# Mutating an antibody Fv against ribosomal protein bS6

Target, small ribosomal subunit protein bS6 from Chloroflexota: MRNYELTVILTPTIAEEDIPQAMQKLQELVTKNGGTITDTQHWGRRRLSYPIEHHTEGNYVTMKLGLEPEKARDLETSLNIAEEYLRYLLLKVSD

Starting Fv: VH: QVQLVQSGAEVKKPGSSVKVSCKASGYTYKGIIFNWVRQAPGQGLEWMGRVHLAYGSTDYAEKFKKRVTITADKSTSTAYMELSSLRSEDTAVYYCARLPDLLFYSDYWGQGTLVTVSS VL: EIVLTQSPDFQSVTPKEKVTITCSANSAVHDVYWYQQKPDQSPKLWVHGDGSLASGVPSRFSGSGSGTDFTLTINSLEAEDAATYYCHHGEGDVITFGGGTKVEIK

Computed backbone of the complex, before any changes:
Amino acid sequence: MRNYELTVILTPTIAEEDIPQAMQKLQELVTKNGGTITDTQHWGRRRLSYPIEHHTEGNYVTMKLGLEPEKARDLETSLNIAEEYLRYLLLKVSD
Amino acid sequence: QVQLVQSGAEVKKPGSSVKVSCKASGYTYKGIIFNWVRQAPGQGLEWMGRVHLAYGSTDYAEKFKKRVTITADKSTSTAYMELSSLRSEDTAVYYCARLPDLLFYSDYWGQGTLVTVSS
Amino acid sequence: EIVLTQSPDFQSVTPKEKVTITCSANSAVHDVYWYQQKPDQSPKLWVHGDGSLASGVPSRFSGSGSGTDFTLTINSLEAEDAATYYCHHGEGDVITFGGGTKVEIK
């Protein structure tokens, strides 16, 4: 079990009132893939460093989670196929 | 382990140009931005500009916009910063730093390259 | 354009005493990140925008603040904490550093 930080950019087509449900779905996806969530935060809309799929902003959600390294690929695969997530970054937090 | 290795120190004359390289290794995430930051002796950190490794897009600080060119070579994971029309005030240590494009801080820094401009 | 103003520029502090460094932005920002730099070394990330500490940073450090006013605190200064500290903001295409605060022992 290693510590990871997951950053997810929610697609800006998700309405503000739907953000709580989108975050819940993300949490369920993480736990289904063997993640143990210790913290989840919605950082709000932030400017992207460059446009992604013609969007210049996105809603940032960050998670701190425990995950077996062998499961990281599975989690990333699940994130890649979901259309709710514009981009993600999964970083192993060093000791 | 992620590493950023910069080219060696240089001594330059006023009016010339310098090109500093920064090679990144030990990473798999492709969305990497190289930030260039300089530090004159006894002074603070000064952001000069950045380049996205994969896309080649750049942003420059207004102060340097007319004299700096930042490029990247995706095939070698190397960024370059060229500063022209050098003056003695350009004497500084030049750093490259890796910014994963979804983050808001640089997680790894190169060792720095001393550029000395003297007549 | 975002300008970050750090205060003080320099402080010399008795060991075990509290150090407070402030960073003020000319307009509201989501957060600032803190870097530590020792002589002849590259900067290191020290405190994240959410106040959490970078890996290996001692618990005597803390970061706080929001809007335009941010603070880095060292509760009880140790000799290895002598360094220069920079606040940083880098969202979108707005990239800036504060002027730095040099902290010395005694």

The target site spanned strand residues, including Ile9, Trp43, Arg46, Arg47, Tyr60, Arg87, Tyr88 and Leu89, and loop residues such as Ser49 and Tyr50. Numbering is sequential along each chain, not by an antibody scheme.

All structures and binding outcomes here were computed, and none was tested experimentally. Each step mutated the reference, the best design up to that point.

## Step 1

Heavy-chain p.Tyr55Asn/p.Asp101Gly replaced two residues that packed on target Tyr50. The aspartate also hydrogen-bonded to that tyrosine and, through its backbone, to target Ser49.

With these mutations, predicted binding went down sharply. No reliable pose emerged, possibly because both smaller residues withdrew support from the same target ring.

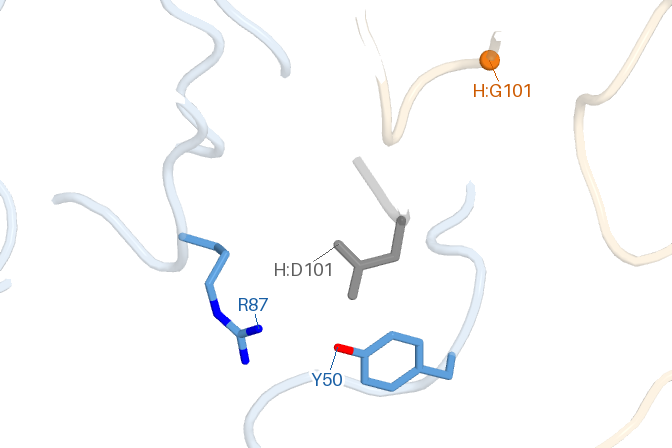
Heavy-chain p.Asp101Gly overlaid on the reference pose near target Tyr50 and Arg87, with the old side chain gray, the new residue orange and target residues blue. These views use one predicted model apiece and draw its polar contacts as dashes; the discussion ignores those that don't recur across predictions.

## Step 2

Heavy-chain p.Leu102Trp/p.Phe104Asp changed two CDR-H3 residues. The leucine lay against target Ile9, Arg87, Tyr88 and Leu89, and the phenylalanine against target Arg46 and Tyr60.

Predicted binding afterward was much weaker, and the pose was uncertain. Tryptophan may have been too bulky, or aspartate a poor substitute for an aromatic face.

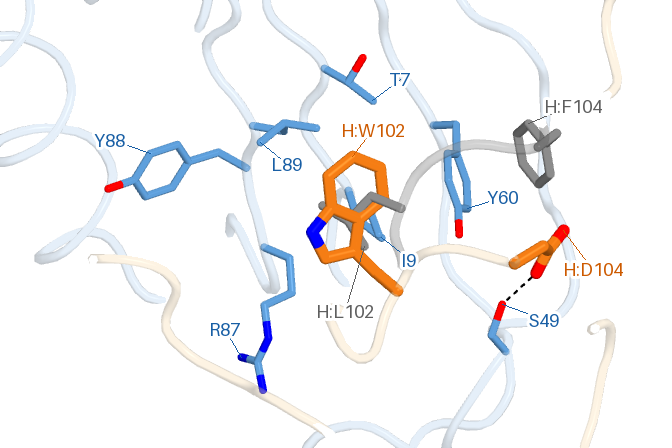
Heavy-chain p.Leu102Trp/p.Phe104Asp with target Ile9, Tyr60, Arg87 and Leu89.

## Step 3

Heavy-chain p.Phe104Ile/light-chain p.Glu91Gln altered two residues resting on target Arg46. The glutamate also hydrogen-bonded to the target Arg47 backbone.

This variant was expected to bind less avidly than the reference. It could not be placed confidently, but losing a ring and a negative charge beside arginine was a plausible cause.

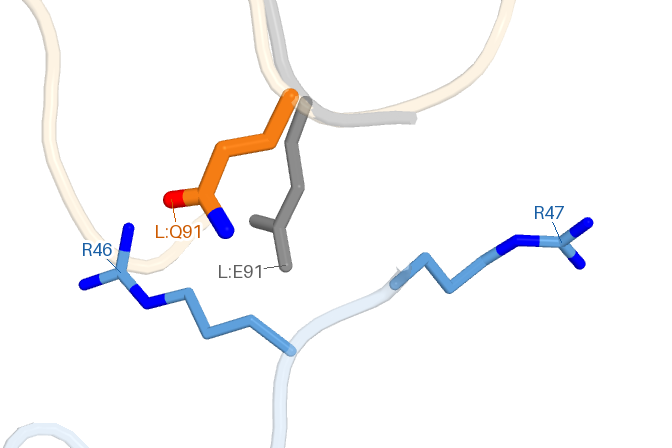
Light-chain p.Glu91Gln overlaid on the reference pose beside target Arg46 and Arg47.

## Step 4

Heavy-chain p.Leu102Tyr/light-chain p.Asp50Val replaced the leucine near target Ile9 and Leu89 and an aspartate packed on target Trp43.

The modelled Fv then held on far more loosely than the reference. With no dependable pose, crowding by the new ring could only be suspected.

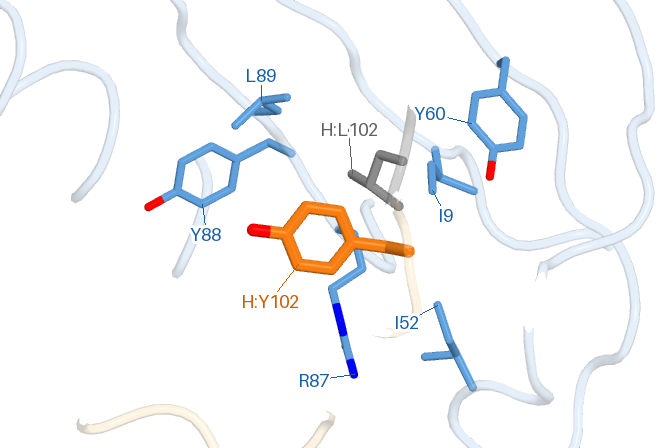
Heavy-chain p.Leu102Tyr among target Ile9, Tyr60, Arg87, Tyr88 and Leu89.

## Step 5

Heavy-chain p.Phe104Leu/light-chain p.Gly92Met exchanged the ring on target Arg46 and Tyr60 and enlarged a glycine that grazed target Arg47, Leu48 and Ser49.

Computed binding fell steeply, and the complex was poorly defined. Leucine kept the hydrophobicity but not the flat shape, and methionine may have lacked room.

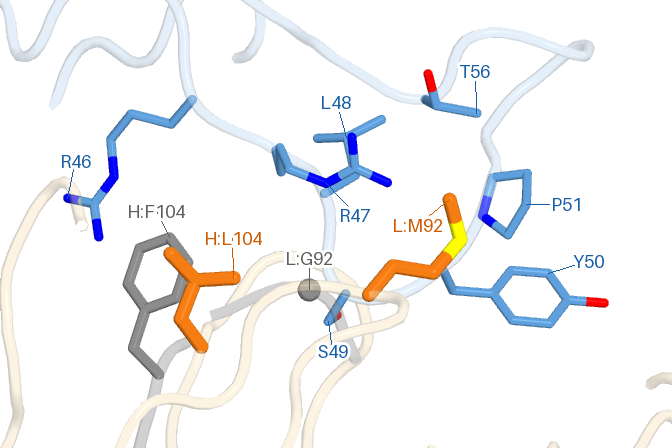
Heavy-chain p.Phe104Leu/light-chain p.Gly92Met along target Arg46 to Pro51.

## Step 6

Heavy-chain p.Pro100Thr/p.Asp101Ser replaced a proline that brushed target Leu89 and the aspartate bonded to target Ser49 and Tyr50.

Binding was predicted to be much weaker. No trustworthy pose resulted; removing the proline may have loosened CDR-H3, while serine lacked aspartate's charge and reach.

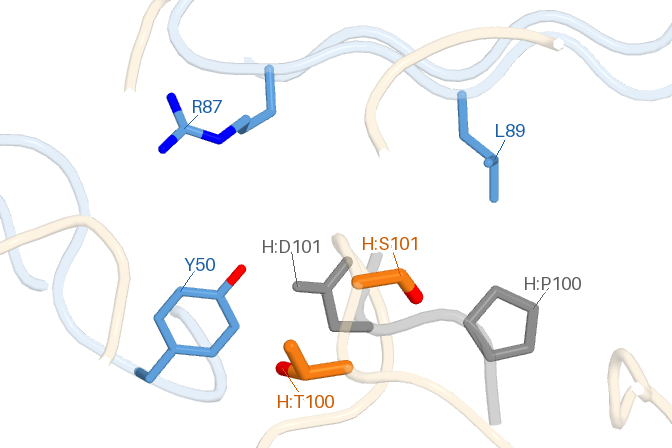
Heavy-chain p.Pro100Thr/p.Asp101Ser near target Tyr50, Arg87 and Leu89.

## Step 7

Heavy-chain p.Asp101Val/p.Leu102Gln made the contact with target Tyr50 nonpolar and the contact with target Ile9 and Leu89 polar.

The mutant was expected to bind far less avidly than the reference. Its placement was unresolved, though each substitution arguably opposed the chemistry of its surroundings.

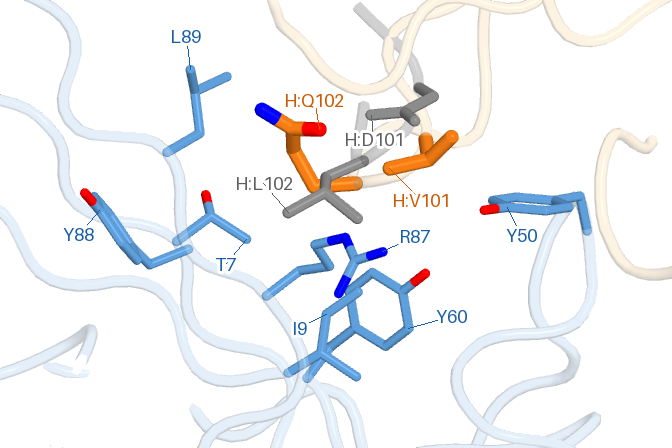
Heavy-chain p.Asp101Val/p.Leu102Gln with target Ile9, Tyr50, Arg87 and Leu89.

## Step 8

Heavy-chain p.Ser57Ala/light-chain p.His30Phe changed a serine with no steady target contact and a histidine packed on target Arg46.

Afterward, the predicted grip was far looser than the reference's. No credible pose was available to explain why.

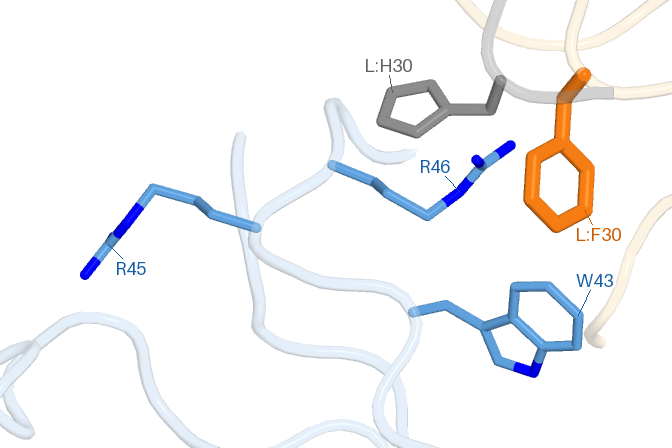
Light-chain p.His30Phe beside target Trp43, Arg45 and Arg46.

## Step 9

Heavy-chain p.Ile33Gly/light-chain p.Gly92Phe altered two residues at the edge of target Ser49. The glycine also skimmed target Arg47 and Leu48.

Predicted binding went down, and the pose remained in doubt. As in step 5, a large side chain may have crowded the target loop. After nine steps, the reference was still the starting Fv.

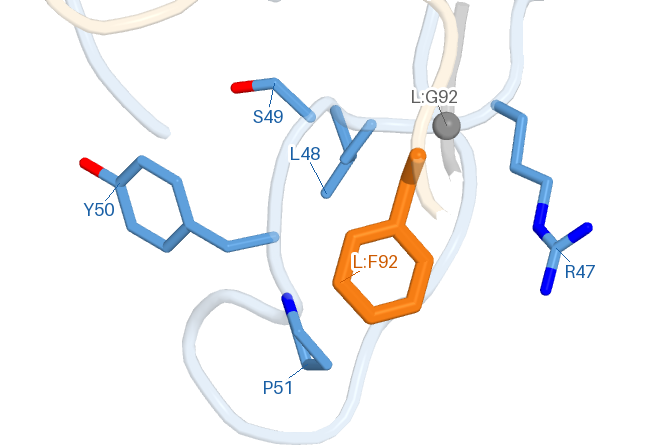
Light-chain p.Gly92Phe along target Arg47 to Pro51.

## Step 10

Heavy-chain p.Gly31Tyr/p.Phe104Tyr put a ring on a CDR-H1 glycine without steady contacts and added a hydroxyl to the ring on target Arg46 and Tyr60.

Predicted binding was much stronger, and this variant became the reference. Heavy-chain Tyr31 packed on target Arg87. Heavy-chain Tyr104 kept the old packing, extended it to target Leu48 and Ser49, and hydrogen-bonded to target Arg46, Tyr60 and the Arg47 backbone.

Tyrosine probably suited this patch because it offered both a flat face and a polar tip, although the two mutations' contributions could not be separated. Elsewhere, heavy-chain Tyr29 and Ser57 gained hydrogen bonds, while heavy-chain Asp101 lost its backbone bond to target Ser49.

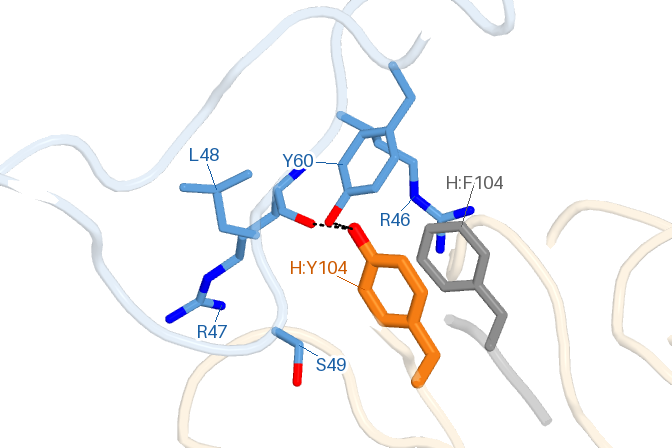
Heavy-chain p.Phe104Tyr with target Arg46, Arg47, Leu48, Ser49 and Tyr60.

## Step 11

Heavy-chain p.Asp101Trp/light-chain p.Asp31Glu changed two salt-bridging aspartates. The first now paired with target Arg87 and packed on Tyr50, and the second paired with target Arg46.

This Fv was expected to bind much less avidly than the reference. Light-chain Glu31 kept its bridge, whereas heavy-chain Trp101 traded the charge pair for packing on target Tyr50, Ile52 and Arg87 and a backbone bond to Ser49. Heavy-chain Tyr31, Tyr55 and Ser57 all lost contacts, suggesting that the added bulk disturbed its neighbors without repaying the lost charge.

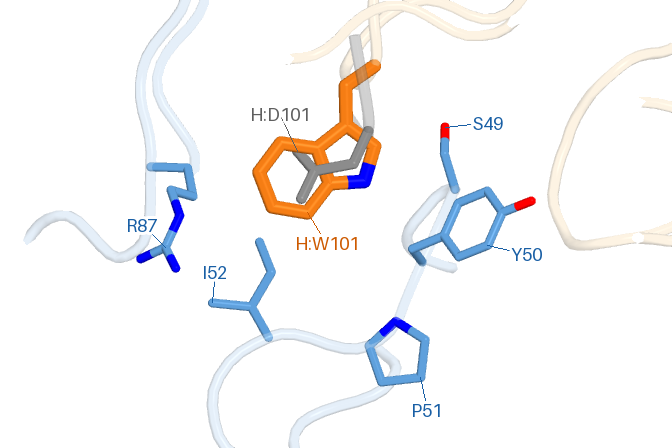
Heavy-chain p.Asp101Trp with target Ser49, Tyr50, Ile52 and Arg87.

## Step 12

Heavy-chain p.Leu102Arg/light-chain p.His30Ala replaced the leucine on target Ile9, Arg87, Tyr88 and Leu89, and a histidine that both packed on and hydrogen-bonded to target Arg46.

The predicted hold was far looser than the reference's, with no convincing pose. A positive charge likely fitted badly among nonpolar residues and target Arg87, and alanine offered little packing surface.

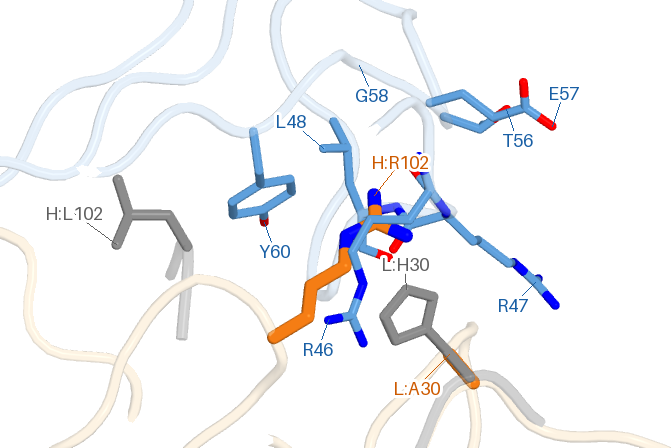
Heavy-chain p.Leu102Arg/light-chain p.His30Ala overlaid on the reference pose near target Arg46, Arg47 and Tyr60.

## Step 13

Heavy-chain p.Tyr29Phe/p.Tyr104Gly altered two tyrosines. The first packed on target Leu89 and hydrogen-bonded to the Tyr88 backbone, and the second engaged target Arg46 to Ser49 and Tyr60.

Computed binding dropped heavily. Heavy-chain Phe29 stayed on target Leu89 without the hydrogen bond, but heavy-chain Gly104 merely grazed target Ser49. That wider loss of contacts seemed the likelier cause.

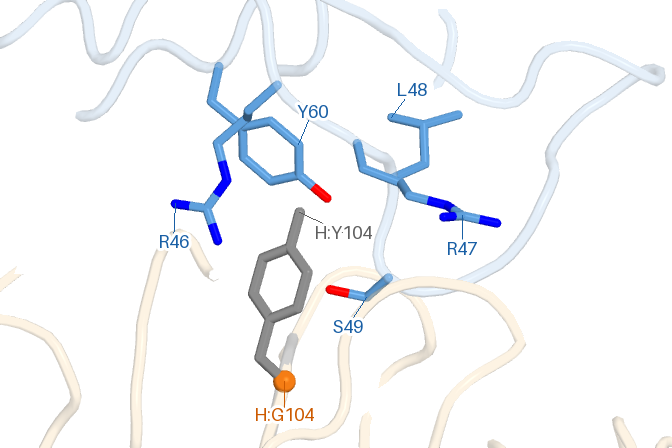
Heavy-chain p.Tyr104Gly with target Arg46 to Ser49 and Tyr60.

## Step 14

Heavy-chain p.Ser57Ala/light-chain p.His30Phe repeated step 8 on the newer reference. Here the serine hydrogen-bonded to target Tyr50, and the histidine packed on and hydrogen-bonded to target Arg46.

Predicted binding was stronger, and both mutations were carried forward. Heavy-chain Ala57 only brushed target Tyr50, light-chain Phe30 packed on target Arg46, and light-chain Glu91 gained packing on target Arg47. With both hydrogen bonds gone, the contacts did not readily explain the gain. The reversal from step 8 suggested that this pair depended on the tyrosines added in step 10.

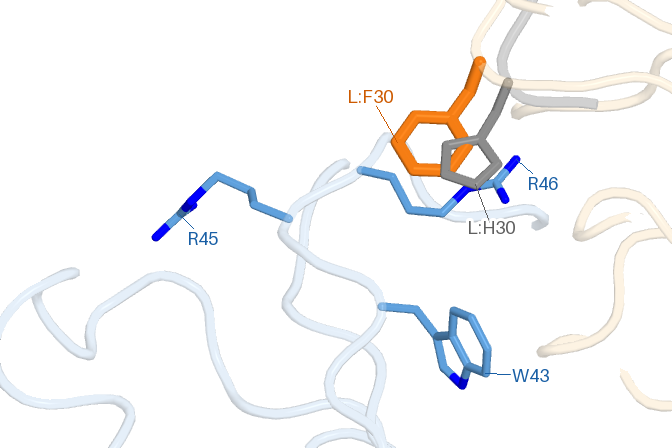
Light-chain p.His30Phe near target Trp43, Arg45 and Arg46.

## Step 15

Heavy-chain p.Tyr29Phe/p.Leu99Gln changed the tyrosine on target Tyr88 and Leu89, and a leucine in faint contact with target Ser49.

This variant was expected to bind more avidly than the reference, and replaced it. Heavy-chain Phe29 gave up its hydrogen bond but packed on both target Leu89 and Leu91, while heavy-chain Gln99 remained peripheral. Light-chain Ser55 and Glu91 regained hydrogen bonds to the target backbone. A nonpolar ring may have suited the two leucines, although neither mutation was tested alone. The result also supported blaming the glycine in step 13.

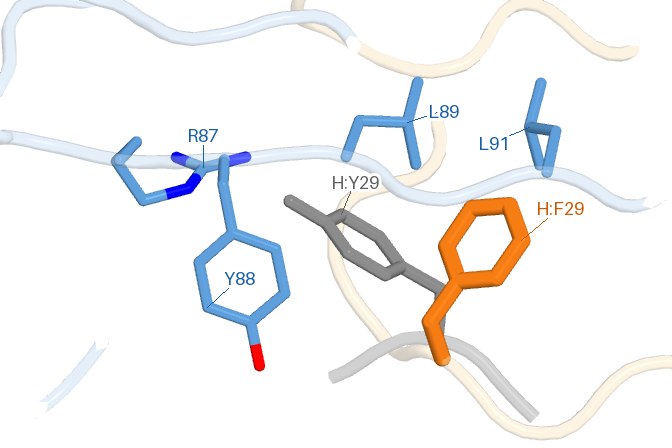
Heavy-chain p.Tyr29Phe with target Arg87, Tyr88, Leu89 and Leu91.

## Step 16

Heavy-chain p.Tyr104Leu/light-chain p.Phe30Tyr altered two rings on target Arg46. The tyrosine also bonded to target Tyr60 and the Arg47 backbone, and the phenylalanine also packed on target Trp43.

The modelled hold was far looser than the reference's. Heavy-chain Leu104 packed only on target Ser49, and light-chain Tyr30 only on target Arg46. Light-chain Glu91 lost its salt bridge and backbone hydrogen bond, so the network around the target arginines appeared to have partly unravelled.

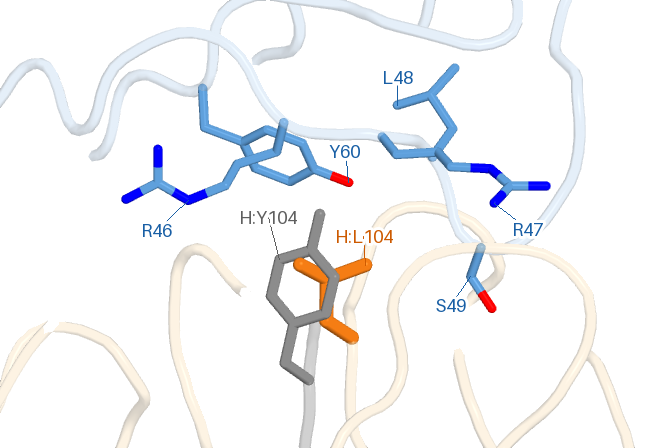
Heavy-chain p.Tyr104Leu with target Arg46 to Ser49 and Tyr60.

## The resulting design

The best design came from step 15, with a confidently modelled interface and far stronger predicted binding than the start. It carried heavy-chain p.Tyr29Phe/p.Gly31Tyr/p.Ser57Ala/p.Leu99Gln/p.Phe104Tyr and light-chain p.His30Phe.

Final Fv: VH: QVQLVQSGAEVKKPGSSVKVSCKASGYTFKYIIFNWVRQAPGQGLEWMGRVHLAYGATDYAEKFKKRVTITADKSTSTAYMELSSLRSEDTAVYYCARQPDLLYYSDYWGQGTLVTVSS VL: EIVLTQSPDFQSVTPKEKVTITCSANSAVFDVYWYQQKPDQSPKLWVHGDGSLASGVPSRFSGSGSGTDFTLTINSLEAEDAATYYCHHGEGDVITFGGGTKVEIK

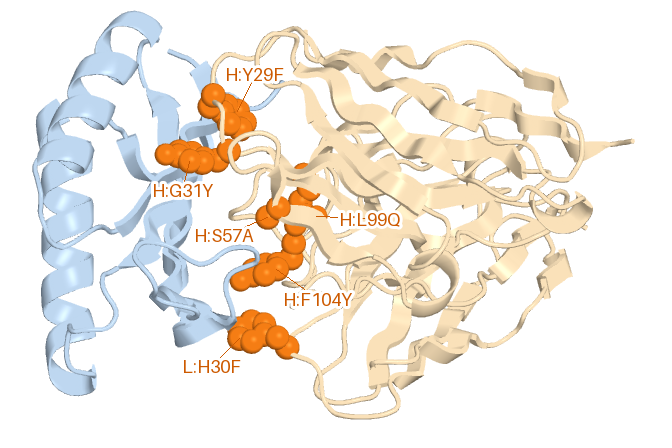
The final complex, with the target pale blue, the Fv pale orange and side chains differing from the start as orange spheres.

## What the target wants

The predictions favored rings and acids around the target's arginines. Target Arg46 and Arg47 were met by heavy-chain Tyr104 and light-chain Phe30, Asp31, Glu91 and Asp93, and target Arg87 by heavy-chain Tyr31 and Asp101. Nonpolar side chains covered the neighboring strands, with heavy-chain Leu102 on target Thr7, Ile9 and Tyr88, and heavy-chain Phe29, Pro100 and Leu103 on target Leu89. Heavy-chain His52, Tyr55 and Ala57 packed on target Tyr50.

The predictions disfavored nonaromatic residues at heavy-chain 104, any tested replacement of heavy-chain Asp101 or Leu102, and bulk at light-chain Gly92. All mutations came in pairs, so these preferences remain inferences, and a pair disfavored in one background could be favored in another.